# A nanobody against a Nocardiaceae acyl carrier protein

The target, an acyl carrier protein from Nocardiaceae: MATQFTLEDLRRILREGSGDSAGLDGDFAEIEFETLGYESLALLETTSRIKREFGVTLDDDAVVAATTPQQLVDLVNTALLADAQAP

The starting nanobody: EVQLVESGGGLVQPGGSLRLSCAASGRVTDNFVYGWFRQAPGKGRELVASISGSSGITYYPDSVEGRFTISRDNAKRMVYLQMNSLRAEDTAVYYCAALDLSYDDPDSLYWGQGTQVTVSS

Predicted complex (target, then binder):
Amino acid sequence: MATQFTLEDLRRILREGSGDSAGLDGDFAEIEFETLGYESLALLETTSRIKREFGVTLDDDAVVAATTPQQLVDLVNTALLADAQAP
Amino acid sequence: EVQLVESGGGLVQPGGSLRLSCAASGRVTDNFVYGWFRQAPGKGRELVASISGSSGITYYPDSVEGRFTISRDNAKRMVYLQMNSLRAEDTAVYYCAALDLSYDDPDSLYWGQGTQVTVSS
């Protein structure tokens, strides 16, 4: 089963954990988390939820380096690729 | 339709290096995650490196310990795996894979046919 992590998944998780932000309503992929109003602690909580919901292992240093939503989505998907299997 | 073709495999002595190449063709966009997998005889297929096509973020499992480096050239539609300090346990068929992030279904995952890497003295 090929599971993907999407910007919509991230939008949902951010809203559930840190509350709604007007910046999340549009194309937020390239807006830095700091600009969106999300601090490091909120991002650690967000990644903890991602790890639990999607069953991924994420290196904390890599998570800190993902400063935009698109970078975090990319990181999660690079880790999820480990679960992909060829028929 | 996307096609992946690996090259660069071969026989190398322990401690040696190889660079694998993966040429992607067809309906390729920057919205892919590329990965290199390997499969040793009698074992399952395991990821050894992955890279996002859009941001260039990489992922490596602990088993390669900084010995392998994935990179890409989006203009040439190429993905590379630089393998250094090779060991006998790295002997496997290496596969290039691509996941199209534009879709969420099994048909968005593409595989190459593999290239053999043999590390032996």

The site is mainly the target's last helix, from Gln70 to Ala82, and the tail that follows, with Gln4 contributing from near the N-terminus. The nanobody's CDR2 lies along the helix, CDR3 reaches Gln4, and framework residues cover Leu81 and the tail. Numbering is sequential along each chain, with no antibody scheme applied.

All structures and outcomes here are computed predictions, untested by experiment. Each candidate is made from, and compared with, the best design so far, called the reference. Substitutions are always in the binder.

## S52A

Ser52 in CDR2 rests against the target's Asp74 and hydrogen-bonds to it. Against the starting design, the S52A variant is predicted to win on affinity by a wide margin.

Alanine keeps the contact without the hydrogen bond. The binder's Ser54 and Ser55 already bond to Asp74, so another hydroxyl may not repay the cost of shedding its water. This candidate becomes the reference.

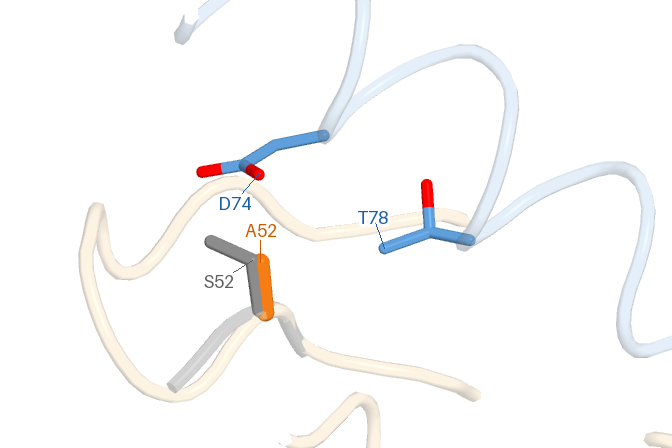
S52A beside target Asp74 and Thr78, with the old side chain gray, the new one orange and target residues blue. These views use one predicted model apiece and draw its polar contacts as dashes; the text counts only contacts that most of the models share.

## S55T + L99R

Ser55 in CDR2 hydrogen-bonds to the target's Asp74, while Leu99 in CDR3 touches target Ala2 and Gln4. Once both substitutions are made, the binder is expected to grip more tightly than the reference.

Thr55 bonds to Asp74 through side chain and backbone, and also nestles against Gln70 and Gln71. Arg99 bonds to the target's Thr3 backbone and lies against Leu81, although binder Asp100 loses its backbone bond to Gln4. Either substitution could explain the gain, and both are carried forward.

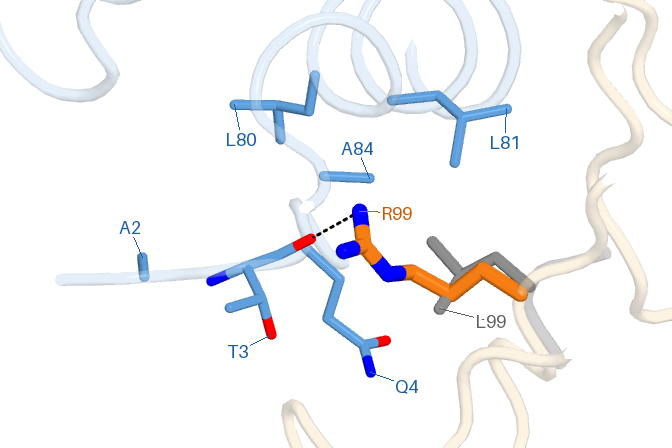
L99R among target Ala2, Thr3, Gln4, Leu80, Leu81 and Ala84.

## D30N

Asp30 in CDR1 makes no lasting contact with the target. Under D30N, predicted affinity hardly moves.

Asparagine is equally out of reach, which probably explains why removing the charge matters so little. The reference stands.

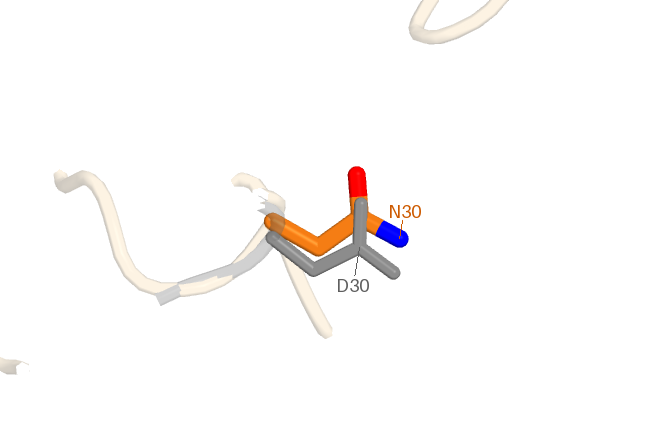
D30N, with no target residue near enough to draw.

## R99S

Arg99 spans the target's Thr3 backbone and Leu81. With serine in its place, the modelled interaction suffers.

Ser99 only grazes Gln4 and Leu81, and the return of binder Asp100's bond to Gln4 does not compensate. Arginine's long aliphatic stem and polar tip seem to bridge a gap that serine cannot, so Arg99 stays.

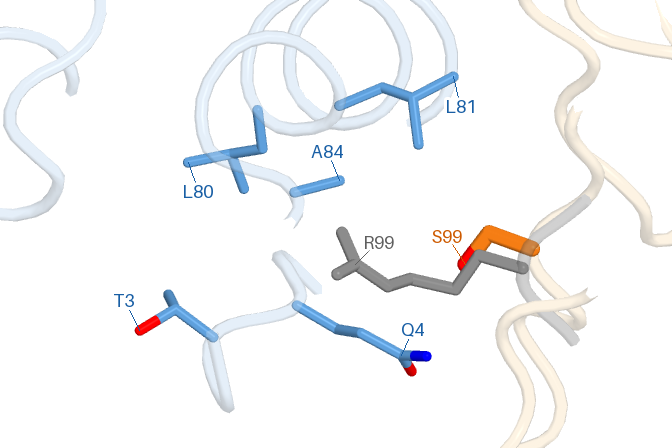
R99S near target Thr3, Gln4, Leu80, Leu81 and Ala84.

## Y59F

Tyr59 in CDR2 covers the target's Thr78 and Ala79. The predicted grip of the Y59F variant neither tightens nor loosens.

Phenylalanine covers the same residues, suggesting that the ring does the work and the hydroxyl is dispensable. The reference keeps tyrosine.

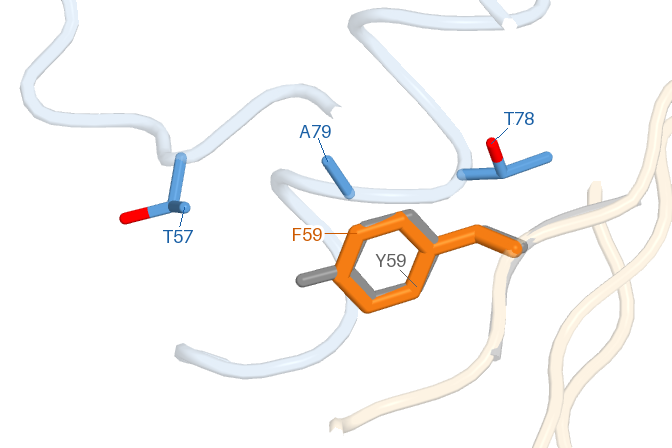
Y59F beside target Thr57, Thr78 and Ala79.

## D104Q

Asp104 in CDR3 brushes the target's Thr3 and Gln4. D104Q is likely to be neutral for binding.

Glutamine skims Gln4 and Thr6, and binder Asp100 regains its bond to Gln4 without evident benefit. This peripheral position appears not to need a charge, and the reference is unchanged.

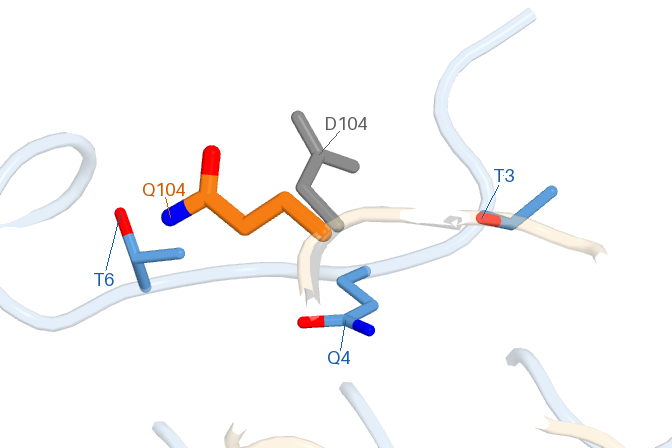
D104Q near target Thr3, Gln4 and Thr6.

## V33G + Y59L

Val33 in CDR1 sits against the target's Asn77 and Thr78, and Tyr59 against Thr78 and Ala79. This variant is predicted to lose heavily to the reference on affinity.

Its placement on the target is too uncertain to read contacts from. Removing one side chain and replacing a flat ring may strip the packing around Thr78, but the two effects cannot be separated. Neither substitution is kept.

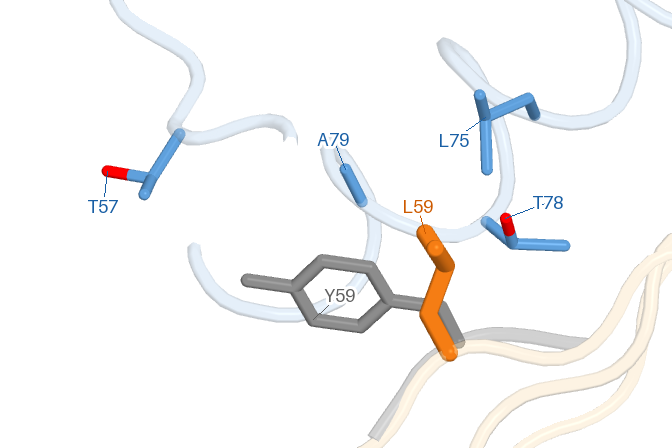
Y59L, with the variant overlaid on the earlier design's pose, near target Thr57, Leu75, Thr78 and Ala79.

## D104E

Asp104, in light contact with target Thr3 and Gln4, is lengthened by a methylene. Once D104E is made, the binder is expected to hold on about as tightly as the reference.

Like glutamine, glutamate only skims Gln4 and Thr6, so extra reach apparently finds nothing useful. Asp104 remains.

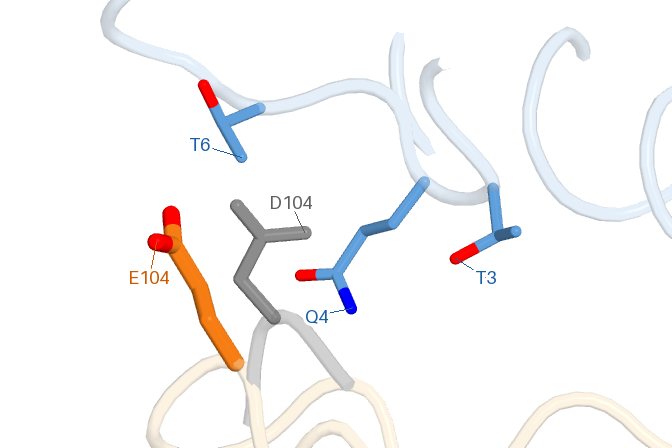
D104E near target Thr3, Gln4 and Thr6.

## V33Y

Val33 offers a compact nonpolar surface to the target's Asn77 and Thr78. Under V33Y, computed affinity moves downward.

Tyrosine keeps those contacts and adds hydrogen bonds to Asp74 and Asn77, but binder Thr55 loses its backbone bond to Asp74. The bulky ring may disturb the seating of CDR2, a reminder that new hydrogen bonds need not bring a net gain. Valine is retained.

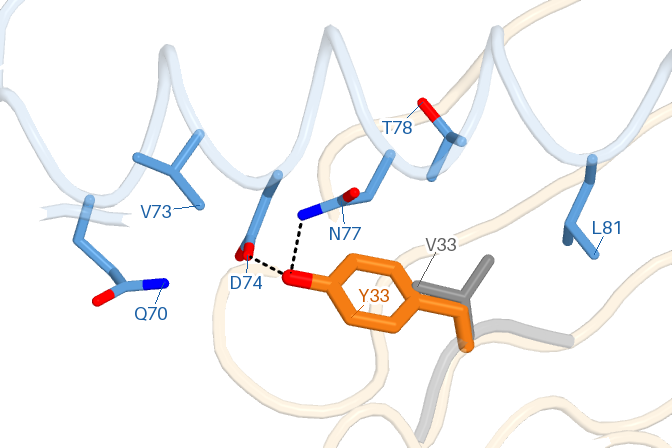
V33Y facing target Gln70, Val73, Asp74, Asn77, Thr78 and Leu81.

## R99P + D104V

Arg99 engages the target's Thr3 backbone and Leu81, while Asp104 lightly touches Thr3 and Gln4. With both replaced, the predicted interaction suffers greatly.

Pro99 has no persistent target contact, and Val104 just reaches Ala2 and Gln4. Losing arginine's bridge fits the R99S result, and proline may also distort CDR3, though a cost from valine cannot be excluded. The pair is discarded.

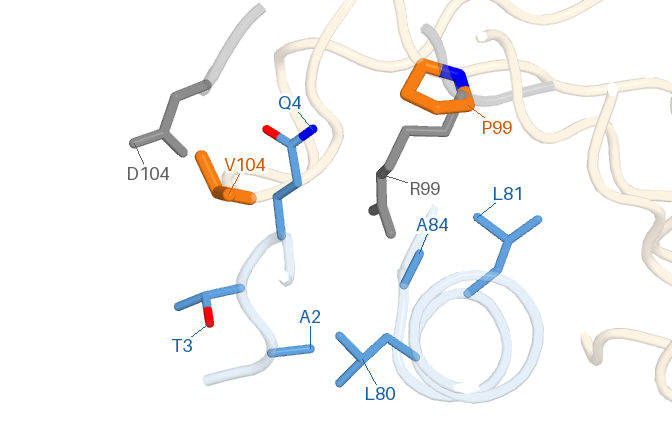
R99P and D104V near target Ala2, Thr3, Gln4, Leu80, Leu81 and Ala84.

## S50I + L101V

Ser50 in CDR2 touches the target's Thr78 and hydrogen-bonds to its backbone. Leu101 in CDR3 lies against target Gln4 and Asn77. The modelled grip of this variant loosens sharply.

No reliable binding arrangement emerges. Isoleucine cannot make serine's side-chain bond and may crowd the helix, while valine may fall short of leucine's partners. Either could be responsible, and neither is kept.

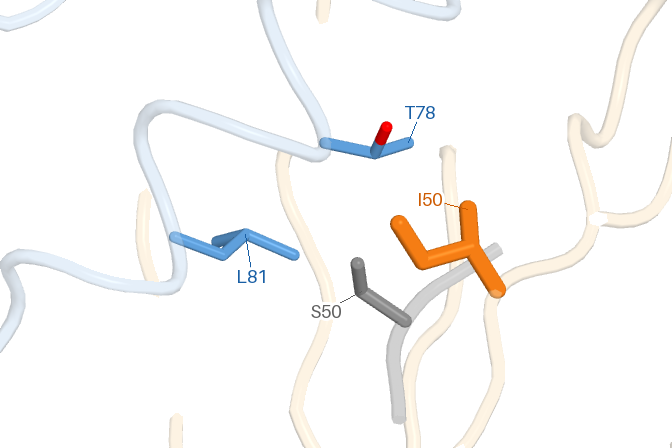
S50I beside target Thr78 and Leu81.

## G35N + Y103N

Gly35 in CDR1 is just within reach of the target's Leu81, and Tyr103 in CDR3 bonds to target Gln4 through its backbone. Together, these substitutions are likely to be highly detrimental to binding.

The predicted complex is again uncertain. Asn35 may crowd Leu81, and losing the ring at 103 may reshape CDR3, but this candidate cannot distinguish the two. The reference stands.

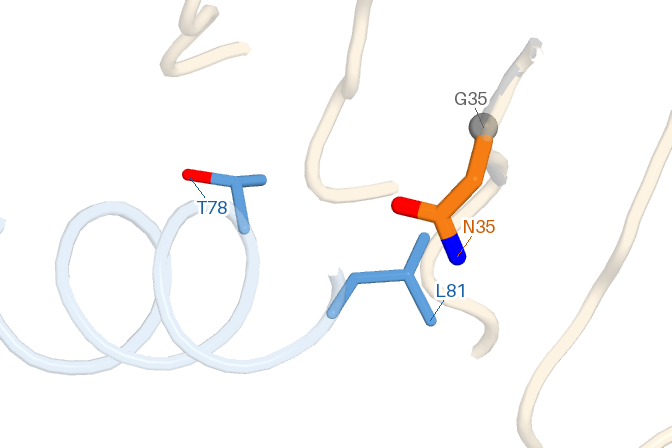
G35N, with the variant overlaid on the earlier design's pose, near target Thr78 and Leu81.

## Y59D + L109I

Tyr59 covers the target's Thr78 and Ala79, and Leu109 in CDR3 meets target Ala84. Against the reference, this variant loses on predicted affinity.

Asp59 scarcely reaches Thr78 and Ala79, and Ile109 only brushes Leu81 and Ala84. Both patches of packing thin out, so either may contribute. A short, charged side chain is plausibly a poor substitute for a ring over methyl groups. Neither substitution goes forward.

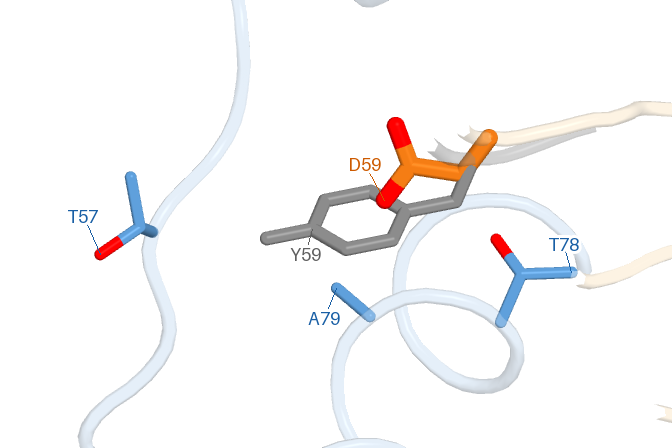
Y59D near target Thr57, Thr78 and Ala79.

## I57V + D105S

Ile57 in CDR2 lies against the target's Gln71, Asp74 and Leu75, whereas Asp105 in CDR3 has no consistent partner on the target. Once both are replaced, the binder is expected to grip more tightly than the reference.

Valine keeps the same partners, Ser105 stays clear of the target, and binder Asp104 gains a hydrogen bond to Thr3. Removing a neighbouring charge might let Asp104 settle, or valine might fit the helix better, but the contacts do not decide the matter. This candidate becomes the reference.

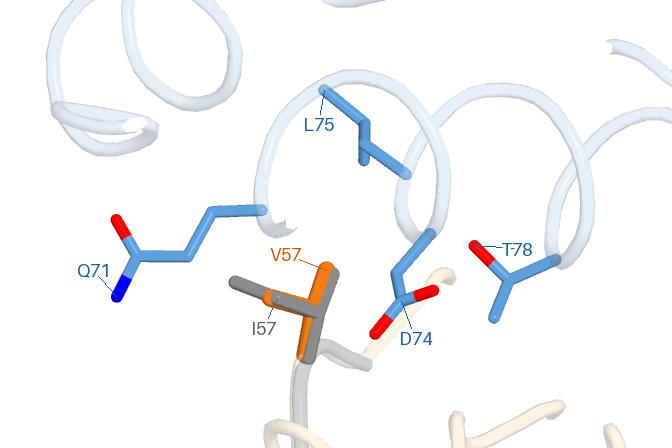
I57V beside target Gln71, Asp74, Leu75 and Thr78.

## G35I

Gly35, which has no side chain, makes marginal contact with the target's Leu81. Under G35I, predicted affinity falls steeply.

The binder no longer has a dependable position on the target. This time the substitution is alone, and the result agrees with the candidate containing Asn35: the space left by glycine is probably needed for Leu81 or for the nanobody's own packing. Glycine stays.

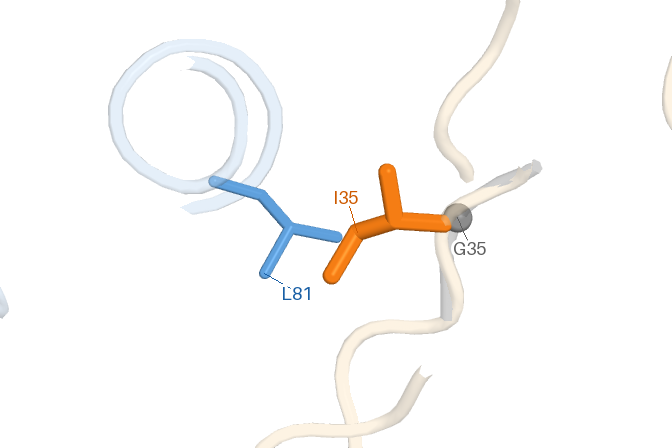
G35I, with the variant overlaid on the earlier design's pose, beside target Leu81.

## T29N + D30N

Neither Thr29 nor Asp30 in CDR1 maintains contact with the target. The modelled interaction is essentially unaffected by replacing them.

Both asparagines remain off the interface. Binder Asp104 loses its bond to Thr3 at no apparent cost, which casts doubt on that bond as the source of the gain from I57V + D105S. The reference is unchanged.

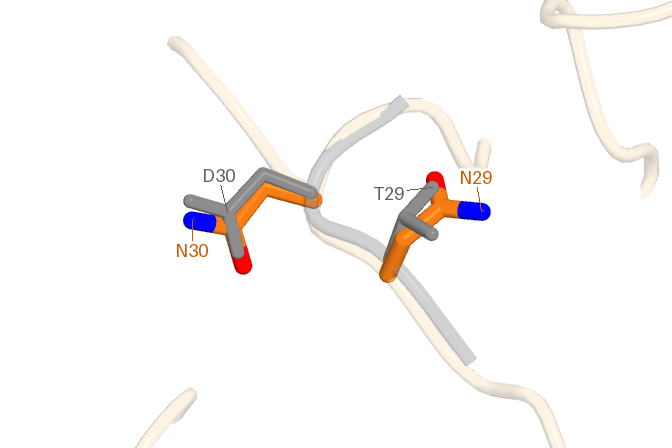
T29N and D30N, with no target residue near enough to draw.

## A52S

Ala52 rests against the target's Asp74, and this substitution restores the original serine. The predicted grip of the A52S variant loosens.

The hydrogen bond to Asp74 returns and binder Phe37 gains contact with Ala84, but binder Thr55 loses touch with Gln70. Alanine is thus favored in two backgrounds, perhaps because a hydroxyl is awkward to bury beside an already well-bonded carboxylate. Ala52 is kept.

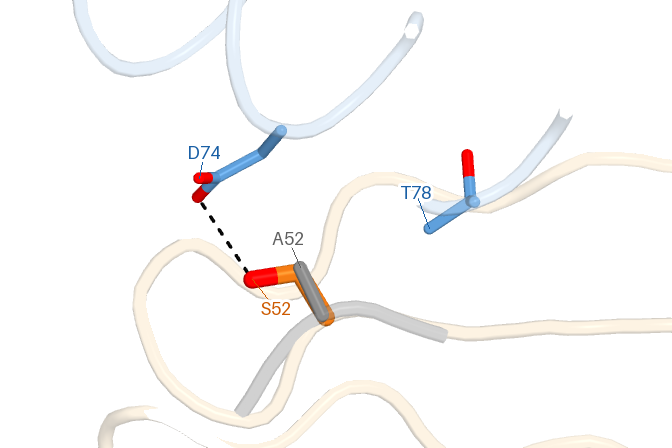
A52S beside target Asp74 and Thr78.

## The final design

The best design overall carries S52A + S55T + I57V + L99R + D105S. It is predicted to bind far better than the starting nanobody, with a confidently modelled interface.

Its sequence: EVQLVESGGGLVQPGGSLRLSCAASGRVTDNFVYGWFRQAPGKGRELVASIAGSTGVTYYPDSVEGRFTISRDNAKRMVYLQMNSLRAEDTAVYYCAARDLSYDSPDSLYWGQGTQVTVSS

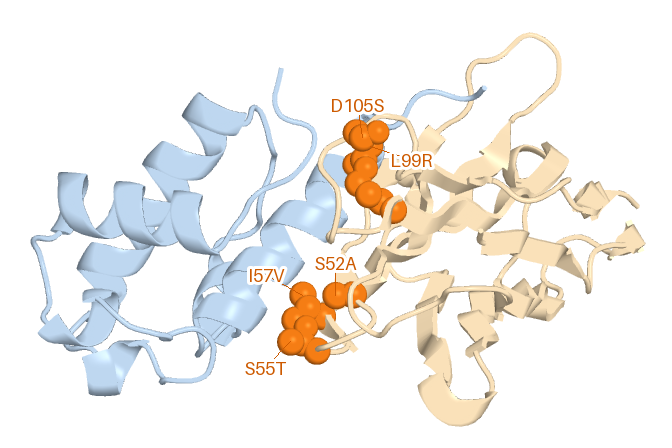
The whole final complex, with the target pale blue, the binder pale orange and side chains that differ from the start as orange spheres.

## What this target wants

Around the target's Asp74, the predictions favor hydrogen bonds from binder Ser54 and Thr55, with a small nonpolar alanine at 52 and valine at 57 alongside. Around target Thr78, they favor compact Val33 and an aromatic ring at 59, either tyrosine or phenylalanine. The binder's Ser50 bonds to the backbone here and is worth preserving, though it is never changed alone.

Target Leu81 is enclosed by the binder's Val33, Phe37, Leu47 and Arg99, with glycine favored at 35. Arg99 also reaches the target's Thr3 backbone, while binder Leu101 and Tyr103 hold Gln4. The binder's Arg45, Leu109 and Trp111 cover the tail in the model, although their individual contributions are untested.

The predictions argue against bulk at 33 or 35, a hydroxyl at 52 and a short side chain at 99. Polar swaps at 29, 30 and 104 make little difference. Throughout, a good fit against the helix appears to count for more than additional hydrogen bonds.